# Antibody Fv variants against a CSD domain-containing protein

Target, a CSD domain-containing protein: MEEINALIGPSLGKSPTKQPKAKRKPGVVISFDANKGYGFIKGHGRSIFFHINECDEMDTVNIPVGERVSYEVGKDSSGKRCAVNVKSEAKR

Starting Fv: VH: QVQLVQSGAEVKKPGASVKVSCKAFGYTFTNYRMHWVRQAPGQGLEWVGWIIVRGGYPNYAQKFQGRVTMTRDTSISTAYMELSRLRSDDTAVYYCARGKSPYYPERGIDYWGQGTMVTVSS VL: DIQMTQSPSSVSASVGDRVTIACRASQSIDSSVNWYQQRPGKAPQLLIYAASKLQSGVPSRFSGSGSGTDFTLTINSLQPEDFATYYCQQMDYDPGTFGGGTKLEIK

Structure prediction before any mutation:
């Protein structure tokens, strides 16, 4: 019952259309500490920790409470869930 | 050491409001969430809500939505819970309690205040 | 909301006994289950967090385990000071819901 996907990882060769993509989840920033560079996103019955190192294509100097974002669920080094690939979804 | 000190007991009539205070000692107040949990006489624990102290964002149990307001004053390290339109079944001990982890909201509630008895009677 | 069903609602035991208290979640959750002790007339105290991690200052005769929907608190070698009510709590999802409690009476 060995997992075939381990052989595909290093050299994709082709589009990996069969691999599940990380699901993007919507959320709203409910807290941000600019000095420490972290905050919380609320969405779908939970609040989830994020760090600015996981923010992409957005200004991280001062993230306002209420900022609409999208993110993926990941895990930190202790195995606890955190938000990754955080991006602003605010309209211009 | 970490200590939460709550305001004294309150006796109220139905329809009134009550505001309970919770002063924090021995830790950086703004780094943690504050929870509010109540316990009716002879009954179990019921979560009322939490507030993220930094920035003041609250989250309430649905049954209290529209009747409860949680606030804080960071200059005096004090959290508040106000419950309005009181009914006799709001009679309970109300606890403030600190979330254990600044980062992992799911890791429980480690320090509790002494409780504030709120009695609602006609 | 996630229901936490705690059993038994009460138990009577002797000093030195091993006591196990169960808690079942209404749906599968991660190991974000906490256990509290409440002595009569006192505020609750945290015993166990993350299903199995012992809070600082809690005696090692307390332990927790479980995953998915089924979680337990075990007290080995029951002591007279363990007379209290015990609550489980899930905090995987808001609202963080408590079980109904288990009253432990010492014979």
């Amino acid at each position: 019952m060995e997992e075939i996907n381990a052989l595909i990882g290093p050299s994709l060769g082709k589009s990996p259309t069969k691999q599940p993509k990380a699901k993007r989840k919507p959320g709203v920033v409910i807290s941000f500490d600019a000095n420490k560079g972290y905050g919380f996103i609320k969405g779908h019955g939970r609040s989830i920790f994020f760090h600015i190192n996981e923010c992409d294509e957005m200004d991280t100097v001062n993230i306002p409470v209420g900022e609409r974002v999208s993110y993926e669920v990941g895990k930190d080094s202790s195995g606890k869930r955190c938000a990754v690939n955080v991006k602003s979804e605010a309209k211009r | 050491q970490v200590q939460l000190v709550q305001s004294g007991a309150e006796v109220k009539k139905p329809g009134a409001s009550v505001k309970v205070s919770c002063k924090a000692f021995g830790y950086t107040f703004t780094n943690y969430r504050m929870h509010w949990v109540r316990q009716a006489p002879g009954q179990g624990l019921e979560w009322v809500g939490w507030i993220i102290v930094r920035g003041g964002y609250p989250n309430y149990a649905q049954k209290f939505q529209g009747r409860v307001t949680m606030t804080r004053d960071t200059s005096i390290s004090t959290a508040y819970m106000e419950l309005s339109r009181l009914r006799s079944d709001d009679t309970a001990v109300y606890y403030c309690a600190r979330g254990k982890s600044p980062y992992y909201p799911e890791r429980g509630i480690d320090y509790w205040g002494q409780g504030t008895m709120v009695t609602v009677s006609s | 909301d996630i229901q936490m069903t705690q059993s038994p609602s009460s138990v009577s035991a002797s000093v030195g006994d091993r006591v196990t208290i169960a808690c079942r979640a209404s749906q599968s959750i991660d190991s974000s289950v906490n256990w509290y002790q409440q002595r009569p007339g006192k505020a609750p105290q945290l015993l166990i967090y993350a299903a199995s991690k012992l809070q600082s200052g809690v005696p090692s005769r307390f332990s927790g385990s479980g995953s998915g929907t089924d979680f337990t608190l075990t007290i080995n070698s029951l002591q007279p000071e363990d007379f209290a009510t015990y609550y489980c709590q899930q905090m995987d999802y808001d609202p963080g819901t408590f079980g109904g409690g288990t009253k432990l009476e010492i014979k």

The site lay mainly on the target's β-strands. Ile30, Tyr38, Phe40 and Phe49 offered hydrophobic surface, accompanied by polar Ser31 and Ser47, acidic Asp33 and Asp76, and basic Lys36, Lys42, Arg46, Lys80 and Arg81.

Target residues carry no prefix, while H: and L: mark the antibody's heavy and light chains, each numbered sequentially. All structures and outcomes here were predicted, and none was measured. Each mutant was built on and compared with the reference, the best design up to that point.

## 1. H:W50Y/H:P105M

H:Trp50 in CDR-H2 grazed Ile30 and Ser47, and H:Pro105 in CDR-H3 grazed Phe40 and Ser47. In predicted binding, the double mutant fell far short of the starting Fv, which remained the reference.

It could not be placed on the target with confidence. A smaller aromatic ring or a flexible methionine might have reshaped the binding surface, but their effects could not be separated.

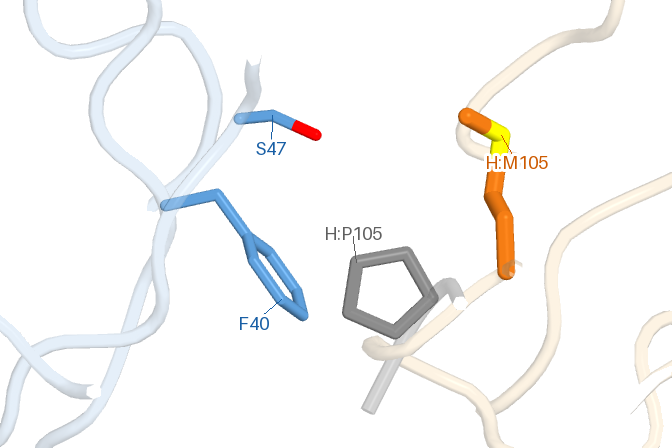
H:P105M near Phe40 and Ser47, with the mutant laid onto the earlier pose, the old side chain gray, the new one orange and target residues blue. Here and below, any dashes link polar atoms that lie close in one sampled model; the discussion ignores those that don't recur across predictions.

## 2. H:N31D/L:Y49H

H:Asn31 in CDR-H1 hydrogen-bonded to Lys36, while the framework residue L:Tyr49 had no persistent target contact. The mutant's affinity was estimated to be higher than the reference's, and both edits were carried forward.

H:Asp31 formed a salt bridge with Lys36, despite the like charge of nearby Asp33. L:His49 still made no lasting contact. The salt bridge was a plausible cause, although this pair isolated neither edit.

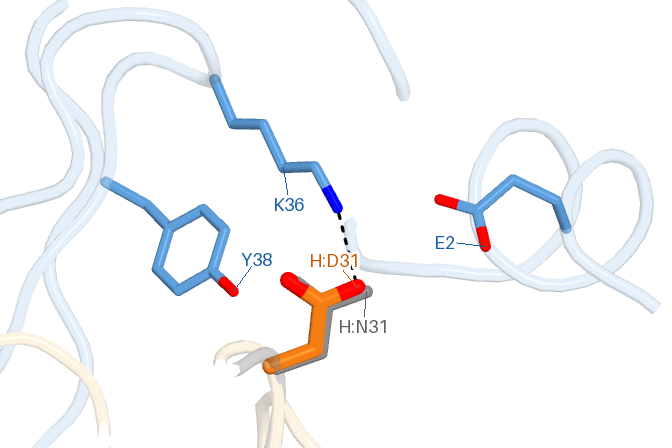
H:N31D with Glu2, Lys36 and Tyr38, the old binder laid onto the new pose.

## 3. H:P105I

In the updated reference, H:Pro105 rested against Phe40. Binding with isoleucine was expected to be weaker, and proline stayed.

H:Ile105 only brushed Ser47 and no longer packed against Phe40. Proline's compact ring probably fitted the aromatic surface, or shaped the loop, in a way that a branched side chain did not.

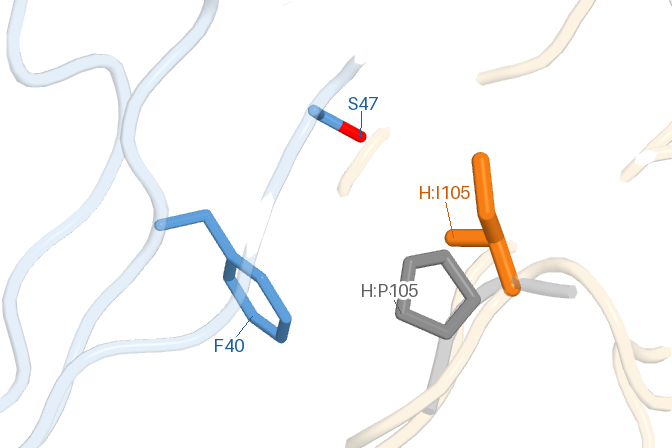
H:P105I beside Phe40 and Ser47.

## 4. L:M91Q

L:Met91 in CDR-L3 made no sustained contact with the target. The mutant's predicted binding paralleled that of the reference, which was retained.

Glutamine did not engage the target either, which probably explained why a polar side chain of similar length mattered so little.

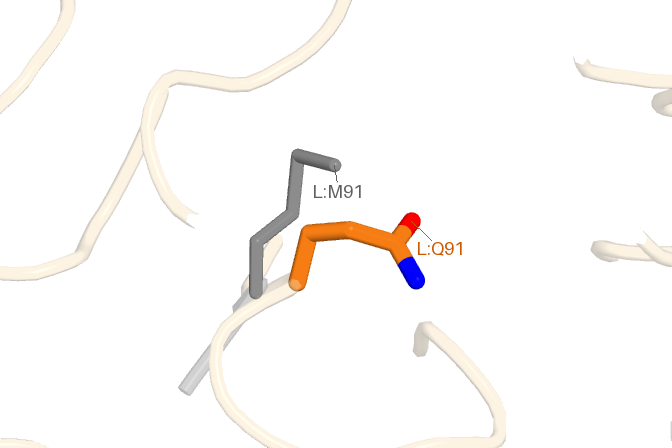
L:M91Q, with no target residue near enough to draw.

## 5. H:R54N

H:Arg54 in CDR-H2 lay against Asp33 and formed a salt bridge with it, but also sat near the positive Lys36. Affinity with asparagine was estimated to be higher, and this mutant became the reference.

H:Asn54 hydrogen-bonded to Asp33. The neutral amide kept that partner without repelling Lys36, a trade that apparently outweighed the lost salt bridge.

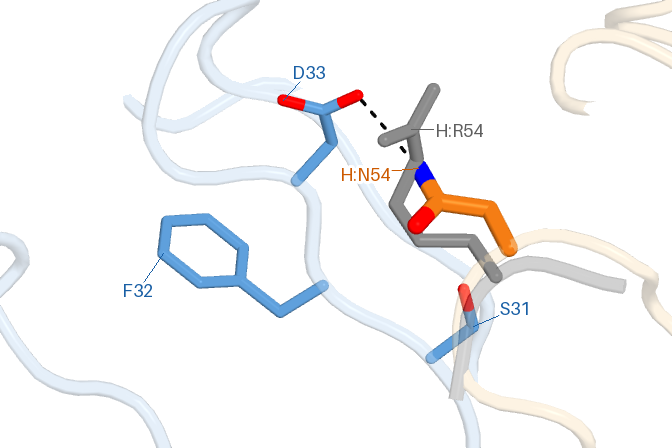
H:R54N with Ser31, Phe32 and Asp33.

## 6. H:D31Q

H:Asp31 held the CDR-H1 salt bridge to Lys36. The glutamine mutant was expected to bind more weakly than the reference, so aspartate was kept.

The longer, uncharged H:Gln31 scarcely reached Lys36. This single edit supported the idea that negative charge here had contributed to the outcome of mutant 2.

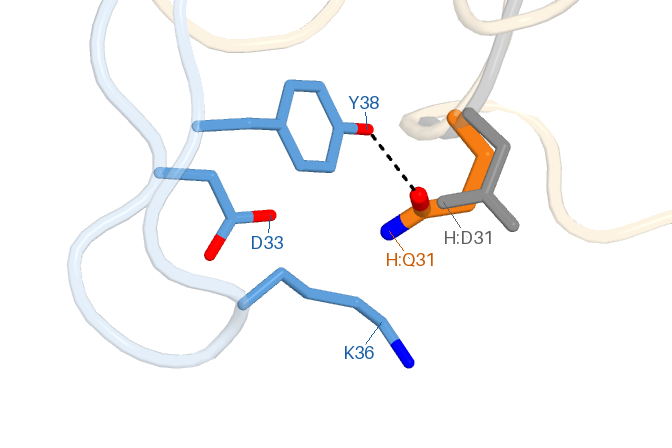
H:D31Q near Asp33, Lys36 and Tyr38.

## 7. H:Y103A

H:Tyr103 in CDR-H3 packed against Ala6, Tyr38 and Phe49. In modelled binding, the mutant underperformed the reference and was set aside.

Of these partners, alanine retained only Phe49. Elsewhere, H:Ser101 gained a hydrogen bond to Glu3 and H:Pro102 settled against Ile4, but these contacts apparently did not replace the broad coverage of the tyrosine ring.

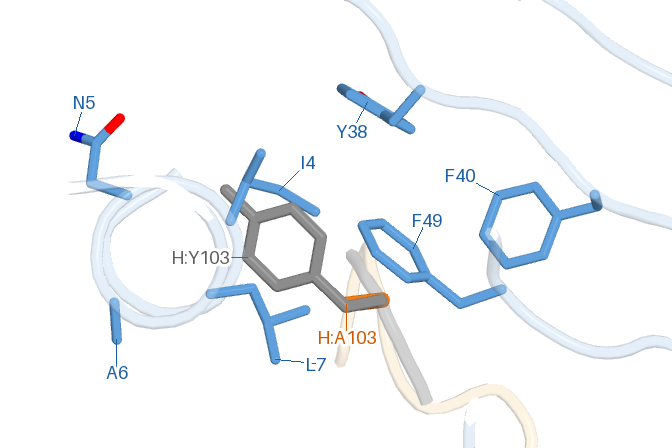
H:Y103A with target residues including Ala6, Tyr38 and Phe49.

## 8. H:R33Y

H:Arg33 in CDR-H1 hydrogen-bonded to Ser47. The mutant's affinity was estimated to be far lower than the reference's, and arginine stayed.

No reliable complex emerged. A rigid phenol may have been unable to reach Ser47 as the flexible arginine did, or may have crowded its surroundings.

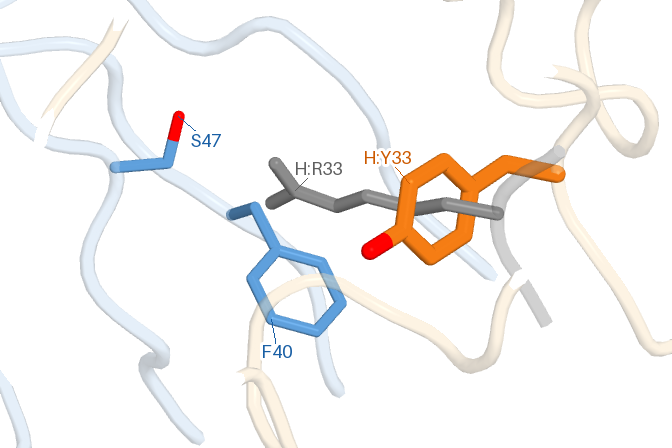
H:R33Y beside Phe40 and Ser47.

## 9. H:P102Y

H:Pro102 in CDR-H3 made only glancing contact with Phe40. Binding with tyrosine was expected to be much weaker than the reference's, and the edit was dropped.

The binding orientation became uncertain. So light an original contact hardly explained this, but the large ring may have lacked room.

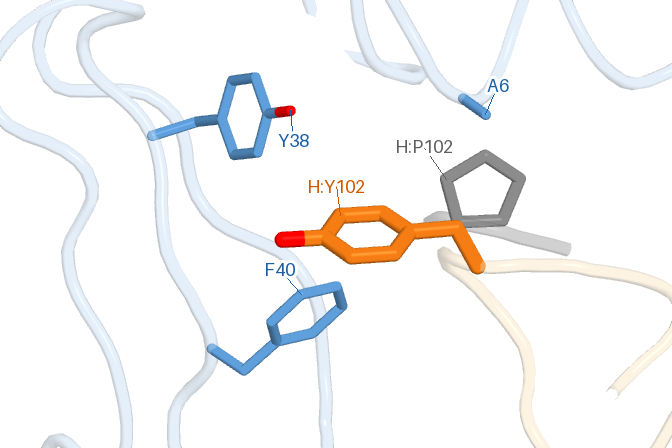
H:P102Y near Ala6, Tyr38 and Phe40.

## 10. H:W50M

H:Trp50, lightly touching Ile30 and Ser47, was now edited alone. Predicted binding greatly underperformed the reference's, so tryptophan remained.

As in mutant 1, which had tyrosine here, no dependable pose was found. The broad indole may have supported the neighbouring loops, a role that its sparse target contacts would not reveal.

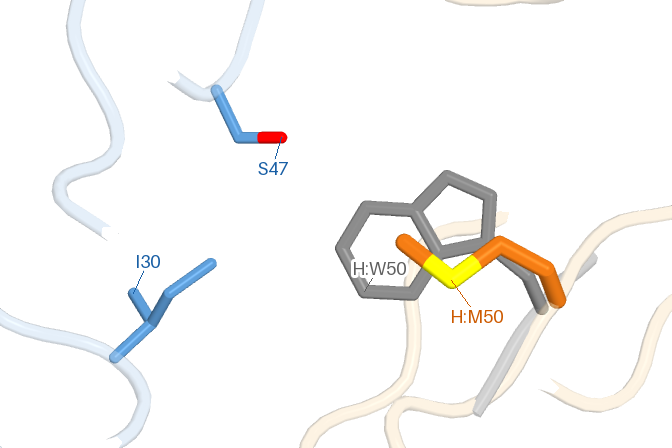
H:W50M with Ile30 and Ser47.

## 11. H:N54T/L:D30N

H:Asn54 hydrogen-bonded to Asp33, and L:Asp30 in CDR-L1 formed a salt bridge with Arg81. Estimated affinity was far below the reference's, and neither edit was kept.

The complex was too uncertain to assign contacts. Threonine's shorter reach and the loss of charge opposite Arg81 were both plausible causes, alone or together.

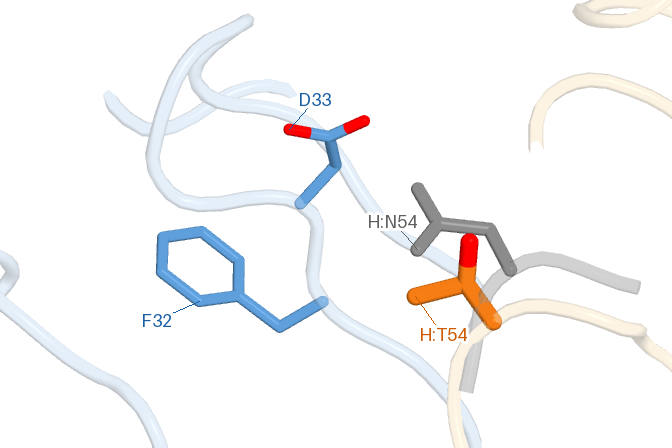
H:N54T beside Phe32 and Asp33.

## 12. H:I52H

H:Ile52 in CDR-H2 nestled against Ile30, Ser31 and Phe40. The histidine mutant was expected to bind far more weakly, leaving the reference unchanged.

H:His52 touched and hydrogen-bonded to Ser31 but gave up Ile30 and Phe40. The hydrogen bonds from H:Asn54 to Asp33 and H:Tyr104 to Asp76 also disappeared, as did a salt bridge from H:Glu106 to Arg81, while H:Asp31 came near the like-charged Asp33. New packing of H:Trp50 against Ile30 and H:Tyr57 against Val65 did not compensate. A polar ring on this hydrophobic patch seemed to unsettle the wider interface.

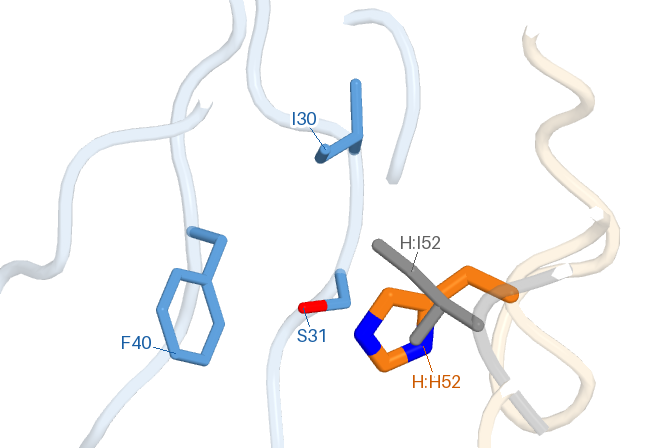
H:I52H with Ile30, Ser31 and Phe40.

## 13. H:Y103M/L:D94L

H:Tyr103 covered Ala6, Tyr38 and Phe49, while L:Asp94 in CDR-L3 shared a backbone-to-backbone hydrogen bond with Gly45. The mutant's computed binding trailed the reference's by a wide margin, and it was discarded.

No trustworthy binding mode was obtained. Losing the aromatic ring may have contributed, as in mutant 7. Leucine could in principle keep a backbone bond, but might have altered the loop presenting it. The share of each edit remained unknown.

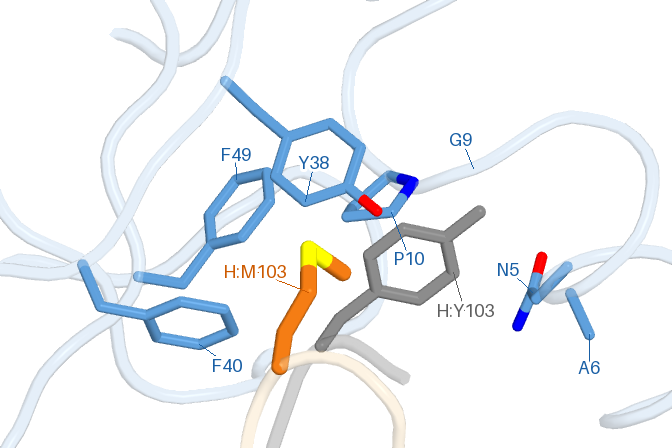
H:Y103M laid onto the earlier pose, with target residues including Ala6, Tyr38 and Phe49.

## 14. H:K100F/L:Y93F

H:Lys100 in CDR-H3 skimmed Glu2. L:Tyr93 in CDR-L3 lay against Gly45 and Arg46 and hydrogen-bonded to the latter. Affinity was estimated to be close to the reference's, and the edits were not adopted.

H:Phe100 only skimmed Glu3, while L:Phe93 kept the packing without the hydrogen bond. The hydroxyl seemed dispensable, unless the two edits had offset each other.

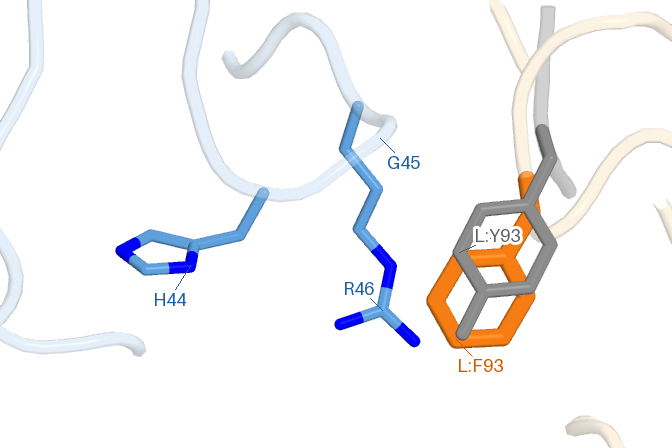
L:Y93F beside His44, Gly45 and Arg46.

## 15. L:D92L

L:Asp92 in CDR-L3 formed salt bridges with Arg46 and Arg81, plus a backbone hydrogen bond to Arg46. Binding with leucine was expected to be much weaker than the reference's, so aspartate stayed.

L:Leu92 made only marginal contact with those arginines. A hydrocarbon side chain probably left their charges without a partner at this spot.

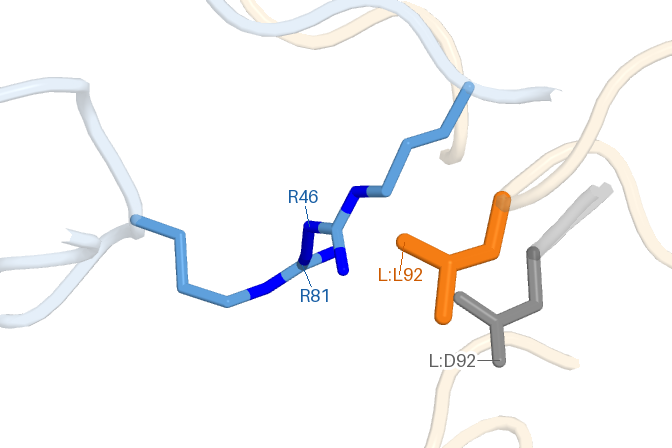
L:D92L with Arg46 and Arg81.

## 16. H:R107D

H:Arg107 in CDR-H3 sat near the like-charged Lys80. In predicted binding, the mutant outperformed the reference and replaced it.

H:Asp107 formed a salt bridge with Lys80. Reversing the charge likely helped by turning a repulsion into an attraction.

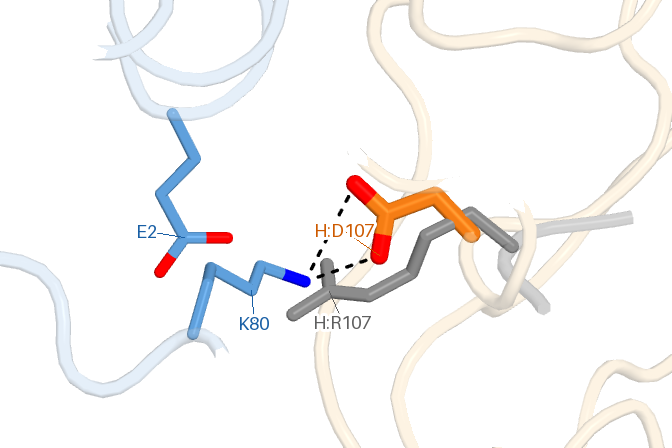
H:R107D with Glu2 and Lys80.

## 17. H:P102T

H:Pro102 now lightly touched Tyr38 and Phe40. Binding with threonine was expected to be on par with the reference's, and proline was retained.

H:Thr102 made the same faint contacts. Together with mutant 9, this suggested that small size mattered more here than proline's rigidity.

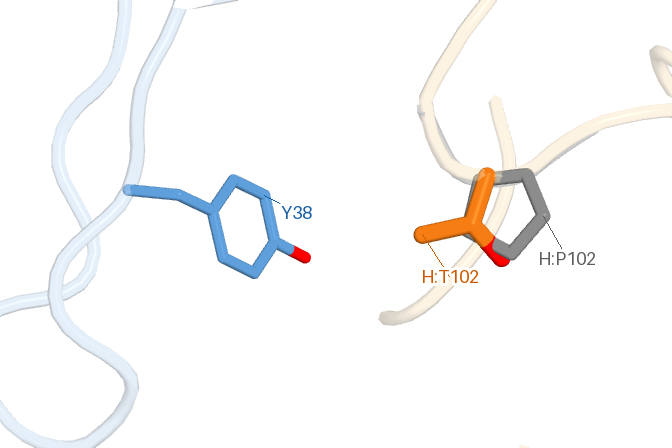
H:P102T beside Tyr38.

## The final design and what the target wants

Mutant 16 was the best overall. It carried H:N31D/H:R54N/H:R107D/L:Y49H and was predicted to bind far better than the starting Fv.

Final Fv: VH: QVQLVQSGAEVKKPGASVKVSCKAFGYTFTDYRMHWVRQAPGQGLEWVGWIIVNGGYPNYAQKFQGRVTMTRDTSISTAYMELSRLRSDDTAVYYCARGKSPYYPEDGIDYWGQGTMVTVSS VL: DIQMTQSPSSVSASVGDRVTIACRASQSIDSSVNWYQQRPGKAPQLLIHAASKLQSGVPSRFSGSGSGTDFTLTINSLQPEDFATYYCQQMDYDPGTFGGGTKLEIK

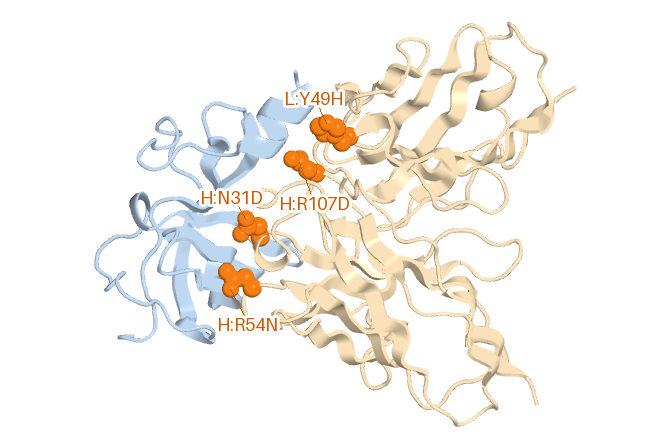
The final complex, with the target pale blue, the binder pale orange and side chains that differ from the start as orange spheres.

The predictions favored acidic side chains opposite the target's basic ones: H:Asp31 at Lys36, H:Asp107 at Lys80, and L:Asp92 at Arg46 and Arg81. L:Asp30 also paired with Arg81, but was never edited alone. At Asp33, with Lys36 nearby, neutral H:Asn54 was preferred to arginine, whereas H:Arg33 was preferred to tyrosine at Ser47.

On the hydrophobic surface, they favored aliphatic H:Ile52 against Ile30 and Phe40 and aromatic H:Tyr103 against Tyr38 and Phe49, with H:Trp50 and H:Pro105 as probable supports. Either tyrosine or phenylalanine appeared to serve at L:93.

They argued against positive charge near Lys36 or Lys80, a hydrophobic replacement for L:Asp92, a polar ring at H:52, a bulky ring at H:102, and smaller side chains at H:50 or H:103.